Researcher: The target is an ABC transporter ATPase from Bacteroidota, or possibly one domain of it. Its sequence is: MFPTLTGNGRIWIYVANRPLTETESLTIQERLSVFCENWAAHGNQLTAEFVIFHNQLLVLGVDEEVEAASGCSIDQTSAIFRQIDKEMNLDLFNRMNLAFLDEDKVRLVQLPEITQAFRVGIIHPQSTFLDNTIGVLSDLRIRWQVPFEKSWAFKRVKSLESS

The binder is an antibody Fv, numbered sequentially along each chain, and starts as: VH: EVQLQESGAELMKPGASVKISCKATGYTLTDDDIEWIKQRPGHSLEWIGEIYPDIGFGYYNEKVKGKVTFTADASSNTAYMQLSSLTSEDSAVYYCARDDDDSDYWGQGTTLTVSS VL: DIELTQSPATLSVTPGDSVSLSCRASQSVDNFLHWYQQKSHESPRLLIKYASKSLSGIPSRFSGSGSGTDFTLSINSVETEDFGVYFCQQNFGLPYTFGGGTKLDIK

Computed backbone of the complex, before any changes:
């Protein structure tokens, strides 16, 4: 993932509330490609990449080894994603939408419903969790996909009646 | 011993904002979520939402979108709910609550009165 | 939203009577249905979790049953301290919702 970026690159992960349509995916990819080509801080071009994972996760990375992103350039990332979110109703800024990978398909569970999802068997301790709190590329390479039982989200499962 | 202590009663004018506090004692606030519940006189209980203090995430009932903001301060072990643009429909008792595996804990309630 | 309908709205009984309070969900909530008691001028108090789980410190005369859409809170031999309002609450689906309540009154 992001083979041209160094391990200390900065990462933004947005989880769409549904799979993208083909048209939406193409539109987002084009807009973010143009954004990455023109993205600069302090008058210098930033080295950035954008990828869509499993047609539902939007991931932007920037290499800060040569030029660090500024507060102004970080605001530009929020602006483009907020416009996409508003146009397509993807709920991208809801960090309560937790993504689990079931083979090749993304399954979403909202954090308040984590116990319910666990109880009814939608997710289980070995389910693959896609950690949307990752902010640096080195962390993404190590803990992007982790067993649910080893994730921060697992401690939110309320104990059910013991047998 | 786990306790949730809410701030005192509030008398507010329409259009103002208010911040209700919920101080946790007997446990660390970031170890669990805090729910907020509204009860108007003559009405049932209404779930406002919840905050996850360790990660700063809040989930809000759609009915209160844009009116309510949850925050938490780990250093004071206190959760907060801010209500904005107050109307008479916001007059109610507001509870914070924490669910445990074998029991629950509720604040004593904060009475909010909004009158012109 | 998942609507919870409680019946009856008011139930008048004599201490020592046994009673059943009904809660019906507009769609299945599995066993994610909980019962609360609220006495006048007090915060709600959790009685039963997950339809039927008994809780520490709650008298054994309180019991719950049901799953899916139809739930019952039973109180065997009502005591004078039991009078108040009883709410069911679901946390299966967002937003979480409460029933309208059943008032348990002395006859």
């Amino acid at each position: 993932m992001f083979p041209t970026l160094t391990g200390n690159g900065r990462i933004w992960i947005y989880v769409a509330n549904r799979p993208l349509t083909e048209t939406e995916s193409l539109t987002i990819q084009e807009r973010l490609s143009v954004f990455c080509e023109n993205w600069a801080a302090h008058g210098n071009q930033l080295t950035a990449e954008f990828v869509i994972f499993h047609n539902q996760l939007l991931v932007l990375g920037v290499d800060e080894e040569v030029e660090a992103a500024s507060g102004c350039s970080i605001d530009q990332t929020s602006a483009i994603f907020r416009q996409i979110d508003k146009e397509m109703n993807l709920d991208l800024f809801n960090r309560m939408n937790l993504a689990f990978l079931d083979e090749d398909k993304v399954r979403l569970v909202q954090l308040p419903e984590i116990t319910q999802a666990f109880r009814v068997g939608i997710i289980h301790p070995q389910s693959t969790f896609l950690d949307n709190t990752i902010g640096v590329l080195s962390d993404l390479r190590i803990r992007w996909q982790v067993p649910f039982e080893k994730s921060w989200a697992f401690k939110r499962v309320k104990s059910l009646e013991s047998s | 011993e786990v306790q949730l202590q809410e701030s005192g009663a509030e008398l507010m004018k329409p259009g103002a904002s208010v911040k209700i506090s919920c101080k946790a004692t007997g446990y660390t606030l970031t170890d669990d979520d805090i729910e907020w519940i509204k009860q108007r006189p003559g009405h049932s209980l209404e779930w406002i939402g919840e905050i996850y203090p360790d990660i700063g995430f809040g989930y809000y009932n759609e009915k209160v979108k844009g009116k309510v903001t949850f925050t938490a301060d780990a250093s004071s072990n206190t959760a907060y709910m801010q209500l904005s643009s107050l109307t008479s429909e916001d007059s109610a008792v507001y509870y914070c609550a924490r669910d445990d595996d074998d029991s629950d804990y509720w604040g004593q309630g904060t009475t909010l009165t909004v009158s012109s | 939203d998942i609507e919870l309908t409680q019946s009856p709205a008011t139930l008048s009984v004599t201490p020592g009577d046994s009673v059943s309070l009904s809660c019906r969900a507009s769609q299945s909530v599995d066993n994610f249905l909980h019962w609360y008691q609220q006495k006048s001028h007090e915060s709600p108090r959790l009685l039963i979790k997950y339809a039927s789980k008994s809780l520490s410190g709650i008298p054994s005369r309180f019991s719950g049953s049901g799953s899916g859409t139809d739930f019952t809170l039973s109180i065997n031999s009502v005591e004078t301290e039991d009078f108040g309002v009883y709410f069911c609450q679901q946390n299966f689906g967002l937003p979480y919702t409460f029933g309208g309540g059943t008032k348990l009154d002395i006859k």

What is the site like?

Modeller: It spans helices and loops, combining hydrophobic target residues (Met96, Leu111, Pro112, Trp152) with basic ones (Arg119, Arg156, Lys158). All structures and binding effects here come from computation, not measurement.

Researcher: What happens with heavy p.Tyr52Val + light p.Asn91His?

Modeller: The pair is predicted to be strongly deleterious. In the starting design, heavy Tyr52 in CDR-H2 rests against target Met96, Leu111 and Arg156, while the backbone of light Asn91 in CDR-L3 hydrogen-bonds to target Gln116. Valine may be too short to replace the ring, but the mutant has no reliable pose, and either mutation could be responsible.

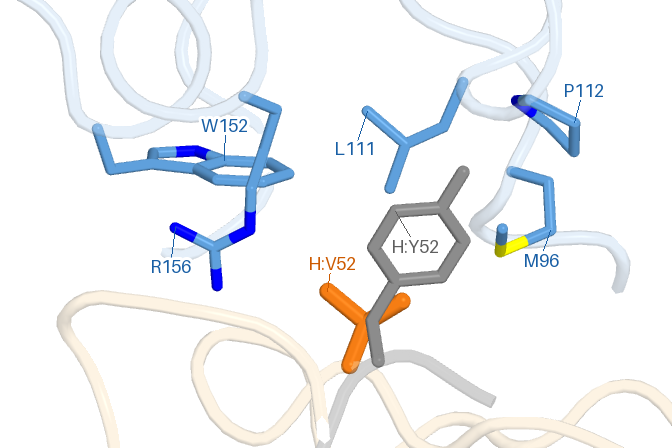
Heavy p.Tyr52Val, with the old side chain gray, the new one orange, and target Met96, Leu111, Pro112, Trp152 and Arg156 blue. Here and below, any dashes link polar atoms that lie close in one sampled model; the description keeps to bonds found in a majority of the models.

Researcher: And light p.Asn91Asp alone?

Modeller: It scores below the starting design and cannot be placed with confidence. Aspartate keeps roughly the same shape, so its charge or the missing amide may be the problem.

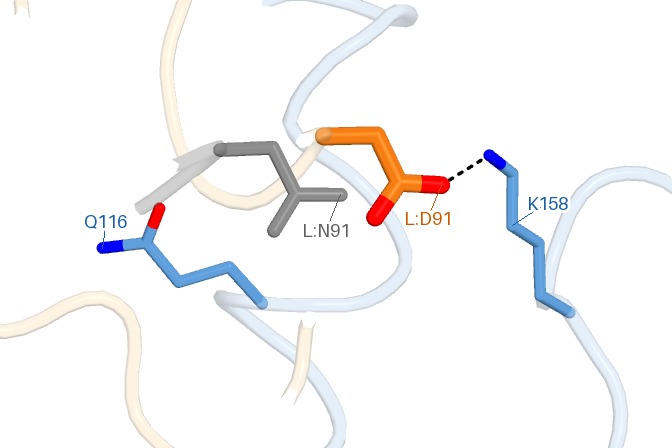
Light p.Asn91Asp with target Gln116 and Lys158.

Researcher: What about light p.Asn91Leu?

Modeller: The modelled interaction gets much weaker, and the pose is uncertain. The original bond to target Gln116 uses backbone, which leucine also has, so perhaps the asparagine side chain helps shape the loop.

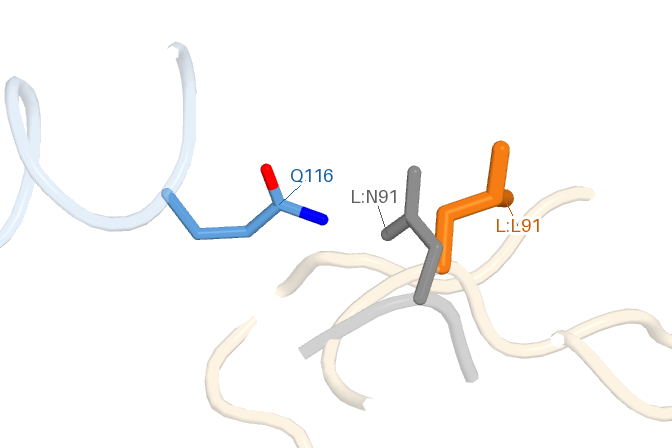
Light p.Asn91Leu with target Gln116.

Researcher: How does heavy p.Tyr52Arg + heavy p.Gly58Asn + light p.Lys53Pro fare?

Modeller: It is predicted to impair binding severely. Beforehand, heavy Gly58 in CDR-H2 only grazes target Met96, as light Lys53 in CDR-L2 does target Glu161. No dependable pose emerges. Losing the tyrosine ring could cost packing, while removing glycine or adding proline could strain a loop.

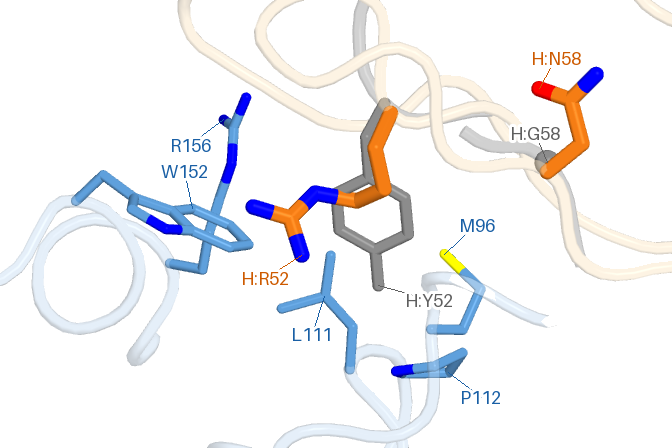
Heavy p.Tyr52Arg + heavy p.Gly58Asn, laid onto the earlier pose, with target Met96, Leu111 and Arg156.

Researcher: And heavy p.Ile55Pro + heavy p.Asp101Thr + light p.Leu94Pro?

Modeller: This is predicted to be neutral, so the starting design stays. Heavy Pro55 in CDR-H2 keeps isoleucine's contact with target Trp152 and adds Thr133. Heavy Thr101 in CDR-H3 loses aspartate's hydrogen bond to the target Ser159 backbone. Light Pro94 in CDR-L3 still meets target Pro112 and Glu113, but lacks leucine's Gln110 contact and backbone bond to Glu113.

The pose shifts, and light Asp30 gains a salt bridge to target Arg119 while heavy Asp32 and Asp54 lose theirs to target Lys158 and Arg156. Gains and losses may cancel.

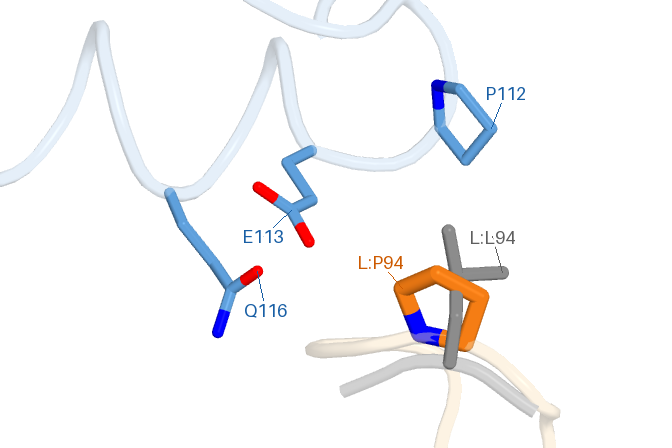
Light p.Leu94Pro, with the old binder laid onto the new pose, beside target Pro112, Glu113 and Gln116.

Researcher: What about heavy p.Phe57Leu + light p.Gly93Asn?

Modeller: The pair is predicted to improve binding and becomes the best design so far. Heavy Leu57 in CDR-H2 lies against target Arg95 and Met96, just as phenylalanine does. Light Asn93 in CDR-L3, like glycine, only brushes target Glu113. These contacts don't explain the gain, and neither mutation can take sole credit.

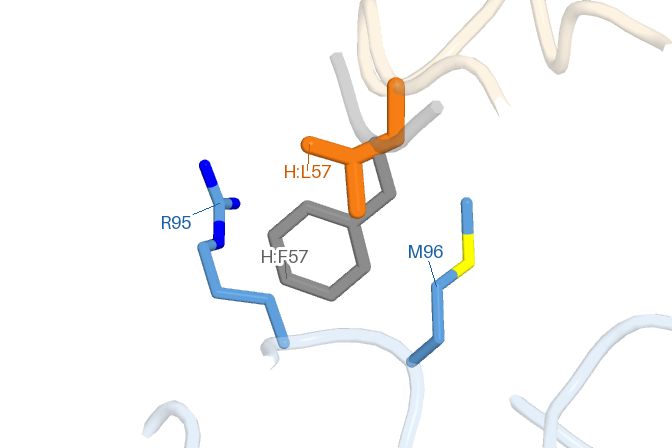
Heavy p.Phe57Leu with target Arg95 and Met96.

Researcher: On that background, what does light p.Asn93His do?

Modeller: Predicted binding is about the same, so light Asn93 stays. Both residues hardly reach target Glu113, which suggests little depends on that contact.

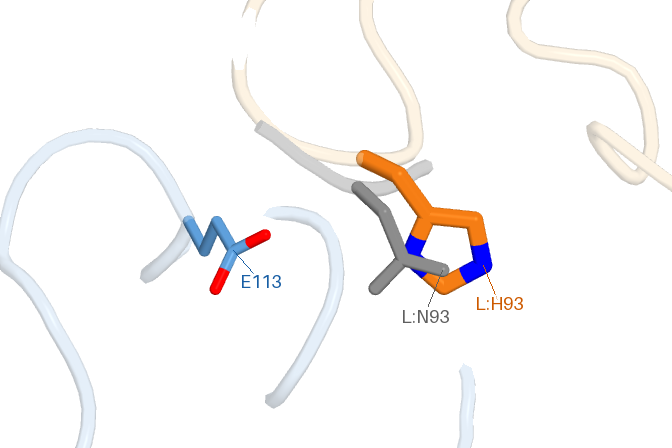
Light p.Asn93His with target Glu113.

Researcher: And heavy p.Tyr59Arg + light p.Asn93His?

Modeller: That mutant scores far below the best design so far and has no trustworthy pose. Histidine alone is neutral, which points to the arginine. Heavy Tyr59 in CDR-H2 sits against target Pro112, and a flexible, charged side chain probably suits proline's ring less well than an aromatic face does.

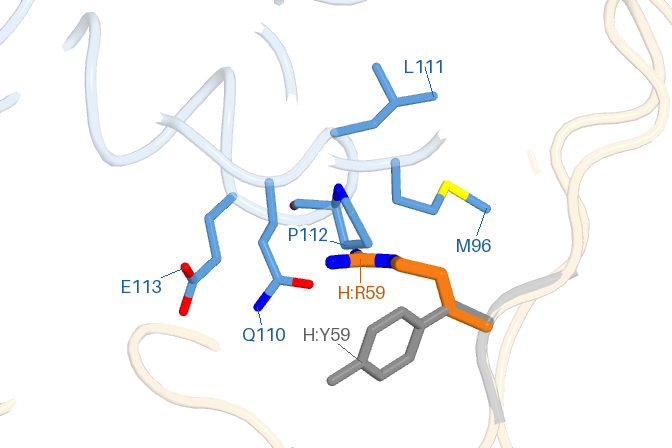
Heavy p.Tyr59Arg, laid onto the earlier pose, with target Met96, Leu111 and Pro112.

Researcher: How about heavy p.Asp101Tyr + light p.Phe32Gln + light p.Leu94Glu?

Modeller: Together they are predicted to diminish binding sharply. Heavy Asp101 normally bonds to the target Ser159 backbone, light Phe32 in CDR-L1 covers target Gln116 and Arg119, and light Leu94 meets target Gln110, Pro112 and Glu113. The new glutamate might repel Glu113, but with three mutations and no clear pose, the cause stays open.

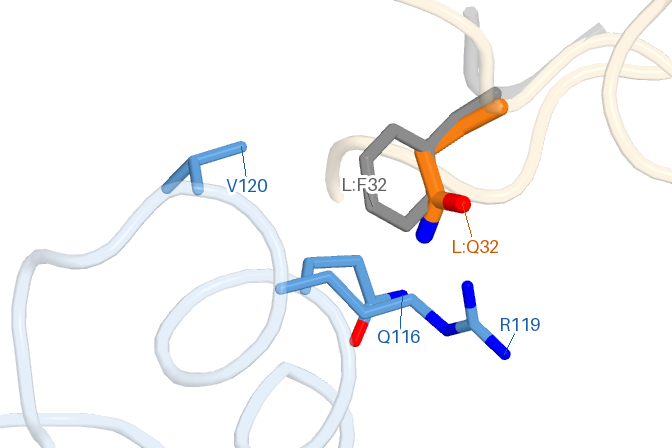
Light p.Phe32Gln, laid onto the earlier pose, with target Gln116, Arg119 and Val120.

Researcher: What comes of heavy p.Tyr52Glu + light p.Asn91Gly + light p.Phe92Ile?

Modeller: The modelled interaction gets far weaker, leaving the new contacts uncertain. In the best design so far, heavy Tyr52 touches target Met96, Leu111 and Pro112, a nonpolar patch unlikely to welcome a carboxylate. The CDR-L3 mutations may also disturb light Asn91's bond to target Gln116 and light Phe92's contact with target Val120.

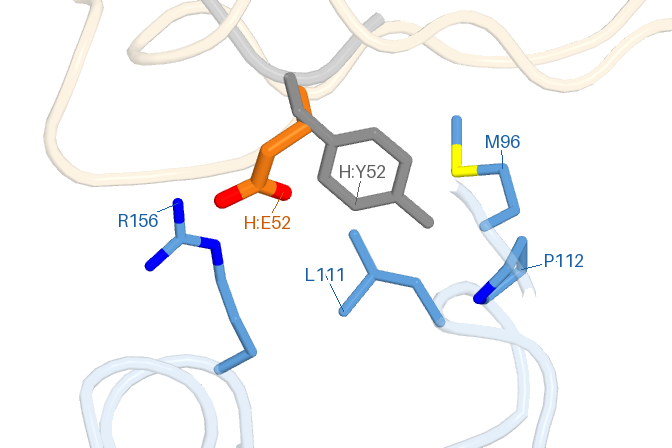
Heavy p.Tyr52Glu, laid onto the earlier pose, with target Met96, Leu111, Pro112 and Arg156.

Researcher: And heavy p.Asp32Thr + heavy p.Tyr52Asn + light p.Leu94Ile?

Modeller: This is predicted to be highly deleterious, with no reliable placement. Threonine cannot keep the salt bridge from heavy Asp32 in CDR-H1 to target Lys158, asparagine lacks tyrosine's broad ring, and isoleucine branches differently beside target Pro112. Their shares of the loss cannot be separated.

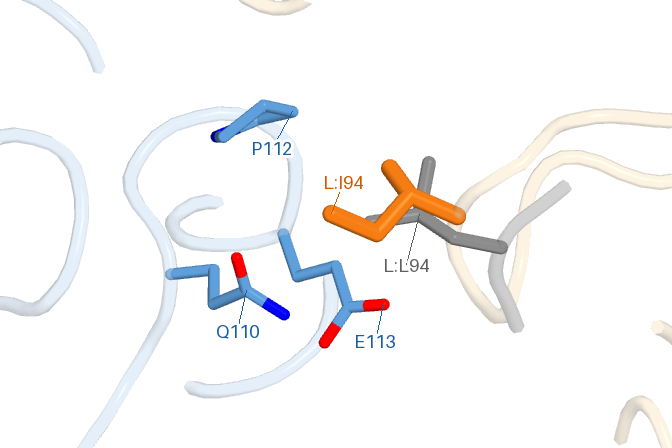
Light p.Leu94Ile with target Gln110, Pro112 and Glu113.

Researcher: What happens with heavy p.Ile55Leu + heavy p.Asp99Leu + light p.Leu94Lys?

Modeller: The combination is predicted to be beneficial, and all three carry forward. Heavy Ile55 only skims target Leu111 and Arg156 in the preceding design, whereas Leu55 rests on target Trp152 and bonds through its backbone to Arg95. Heavy Asp99 in CDR-H3 has a marginal contact with target Lys158, and its replacement has no steady partner. Light Lys94 keeps target Pro112 but lets go of Gln110 and Glu113.

The pose also moves. Heavy Asp32 and Asp33 lose their salt bridges to target Lys158, Asp33 pairs with target Arg156 instead, and light Phe32 reaches target Lys158 and Ser159. The benefit may come from this overall rearrangement.

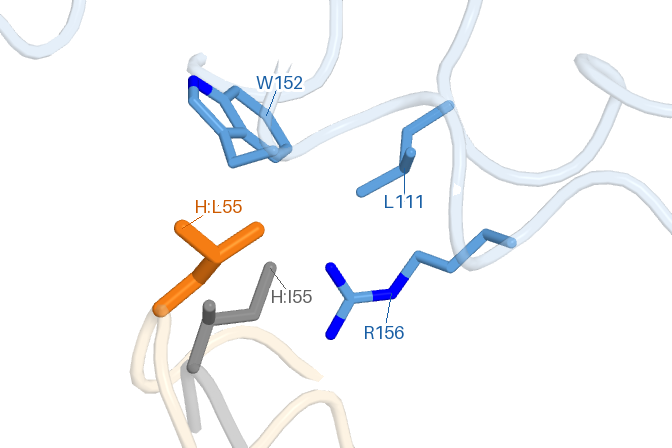
Heavy p.Ile55Leu with target Leu111, Trp152 and Arg156.

Researcher: What about light p.Phe32Tyr?

Modeller: It is predicted to boost binding and joins the best design so far. Phenylalanine lies against target Arg119, Lys158 and Ser159. Tyrosine keeps the Arg119 contact and hydrogen-bonds to the Lys158 backbone, plausibly through its added hydroxyl. Light Tyr50 also gains contact with target Ser159, and light Asn93 bonds to target Arg119, both of which may help.

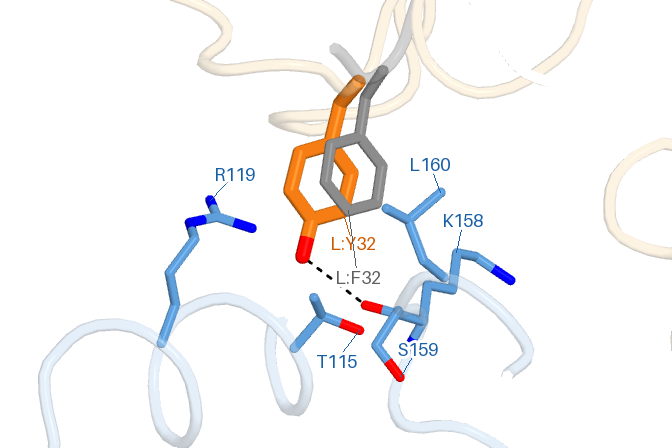
Light p.Phe32Tyr with target Arg119, Lys158 and Ser159.

Researcher: And heavy p.Tyr52Val on its own?

Modeller: It scores far below the best design so far, without a credible pose. This isolates heavy Tyr52, whose ring spans target Met96, Leu111 and Arg156. Valine is hydrophobic too, so reach and shape probably matter here.

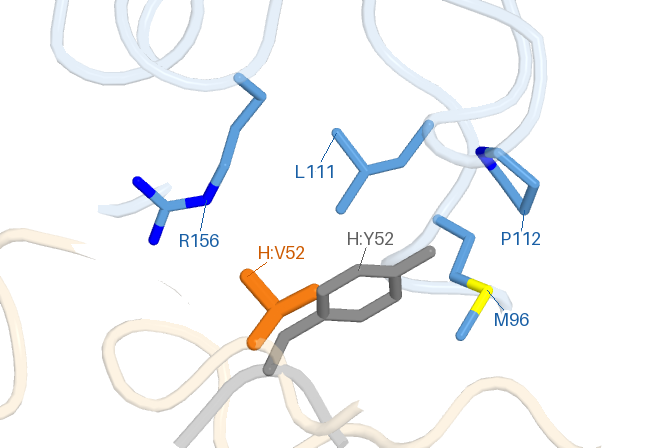
Heavy p.Tyr52Val with target Met96, Leu111, Pro112 and Arg156.

Researcher: What does light p.Leu55Met do?

Modeller: It is predicted to be neutral and is not kept. Neither side chain at this CDR-L2 position makes lasting contact with the target, which likely explains the tolerance.

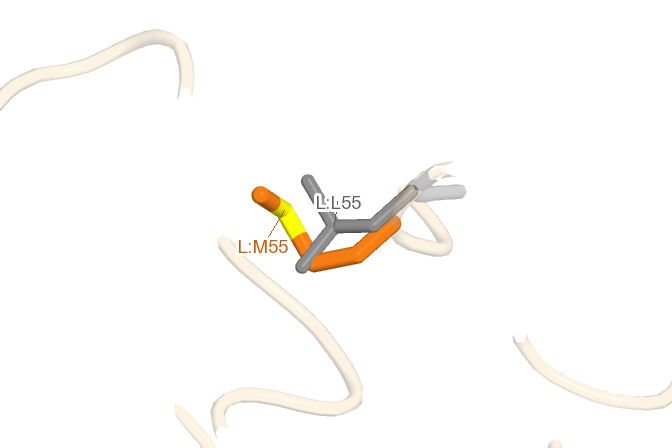
Light p.Leu55Met, with no target residue near enough to draw.

Researcher: Which design is best overall?

Modeller: The one carrying heavy p.Ile55Leu + heavy p.Phe57Leu + heavy p.Asp99Leu + light p.Phe32Tyr + light p.Gly93Asn + light p.Leu94Lys. It scores far above the start, with a confidently predicted interface. Its sequence is: VH: EVQLQESGAELMKPGASVKISCKATGYTLTDDDIEWIKQRPGHSLEWIGEIYPDLGLGYYNEKVKGKVTFTADASSNTAYMQLSSLTSEDSAVYYCARLDDDSDYWGQGTTLTVSS VL: DIELTQSPATLSVTPGDSVSLSCRASQSVDNYLHWYQQKSHESPRLLIKYASKSLSGIPSRFSGSGSGTDFTLSINSVETEDFGVYFCQQNFNKPYTFGGGTKLDIK

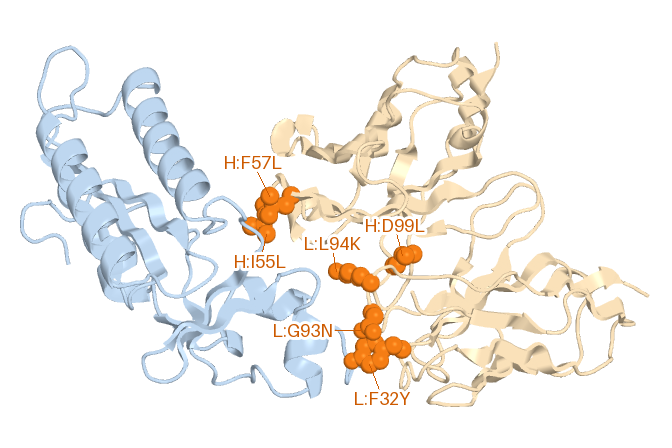
The final complex, with the target pale blue, the binder pale orange, and side chains that differ from the start as orange spheres.

Researcher: So what does this target want from a binder?

Modeller: The predictions favor aromatic and aliphatic side chains in CDR-H2. Heavy Tyr52 and Tyr59 together cover target Met96, Leu111 and Pro112, heavy Leu55 meets target Trp152, and heavy Leu57 meets target Arg95 and Met96. Acidic residues complement the basic patch: heavy Asp33 pairs with target Arg156, heavy Asp54 with Lys155 and Arg156, and heavy Asp100 with Lys158.

On the light chain, they favor a hydrogen-bonding ring at Tyr32, between target Arg119 and the Lys158 backbone. In support, light Tyr50 covers target Ser159 and Leu160, light Phe92 and Asn93 engage target Arg119, and light Lys94 bonds to the target Pro112 backbone.

They argue against shrinking heavy Tyr52 to valine, replacing light Asn91 with aspartate or leucine, and probably putting arginine at heavy position 59. Polar or charged replacements for heavy Tyr52 also look unfavorable, though that evidence comes only from combined mutations.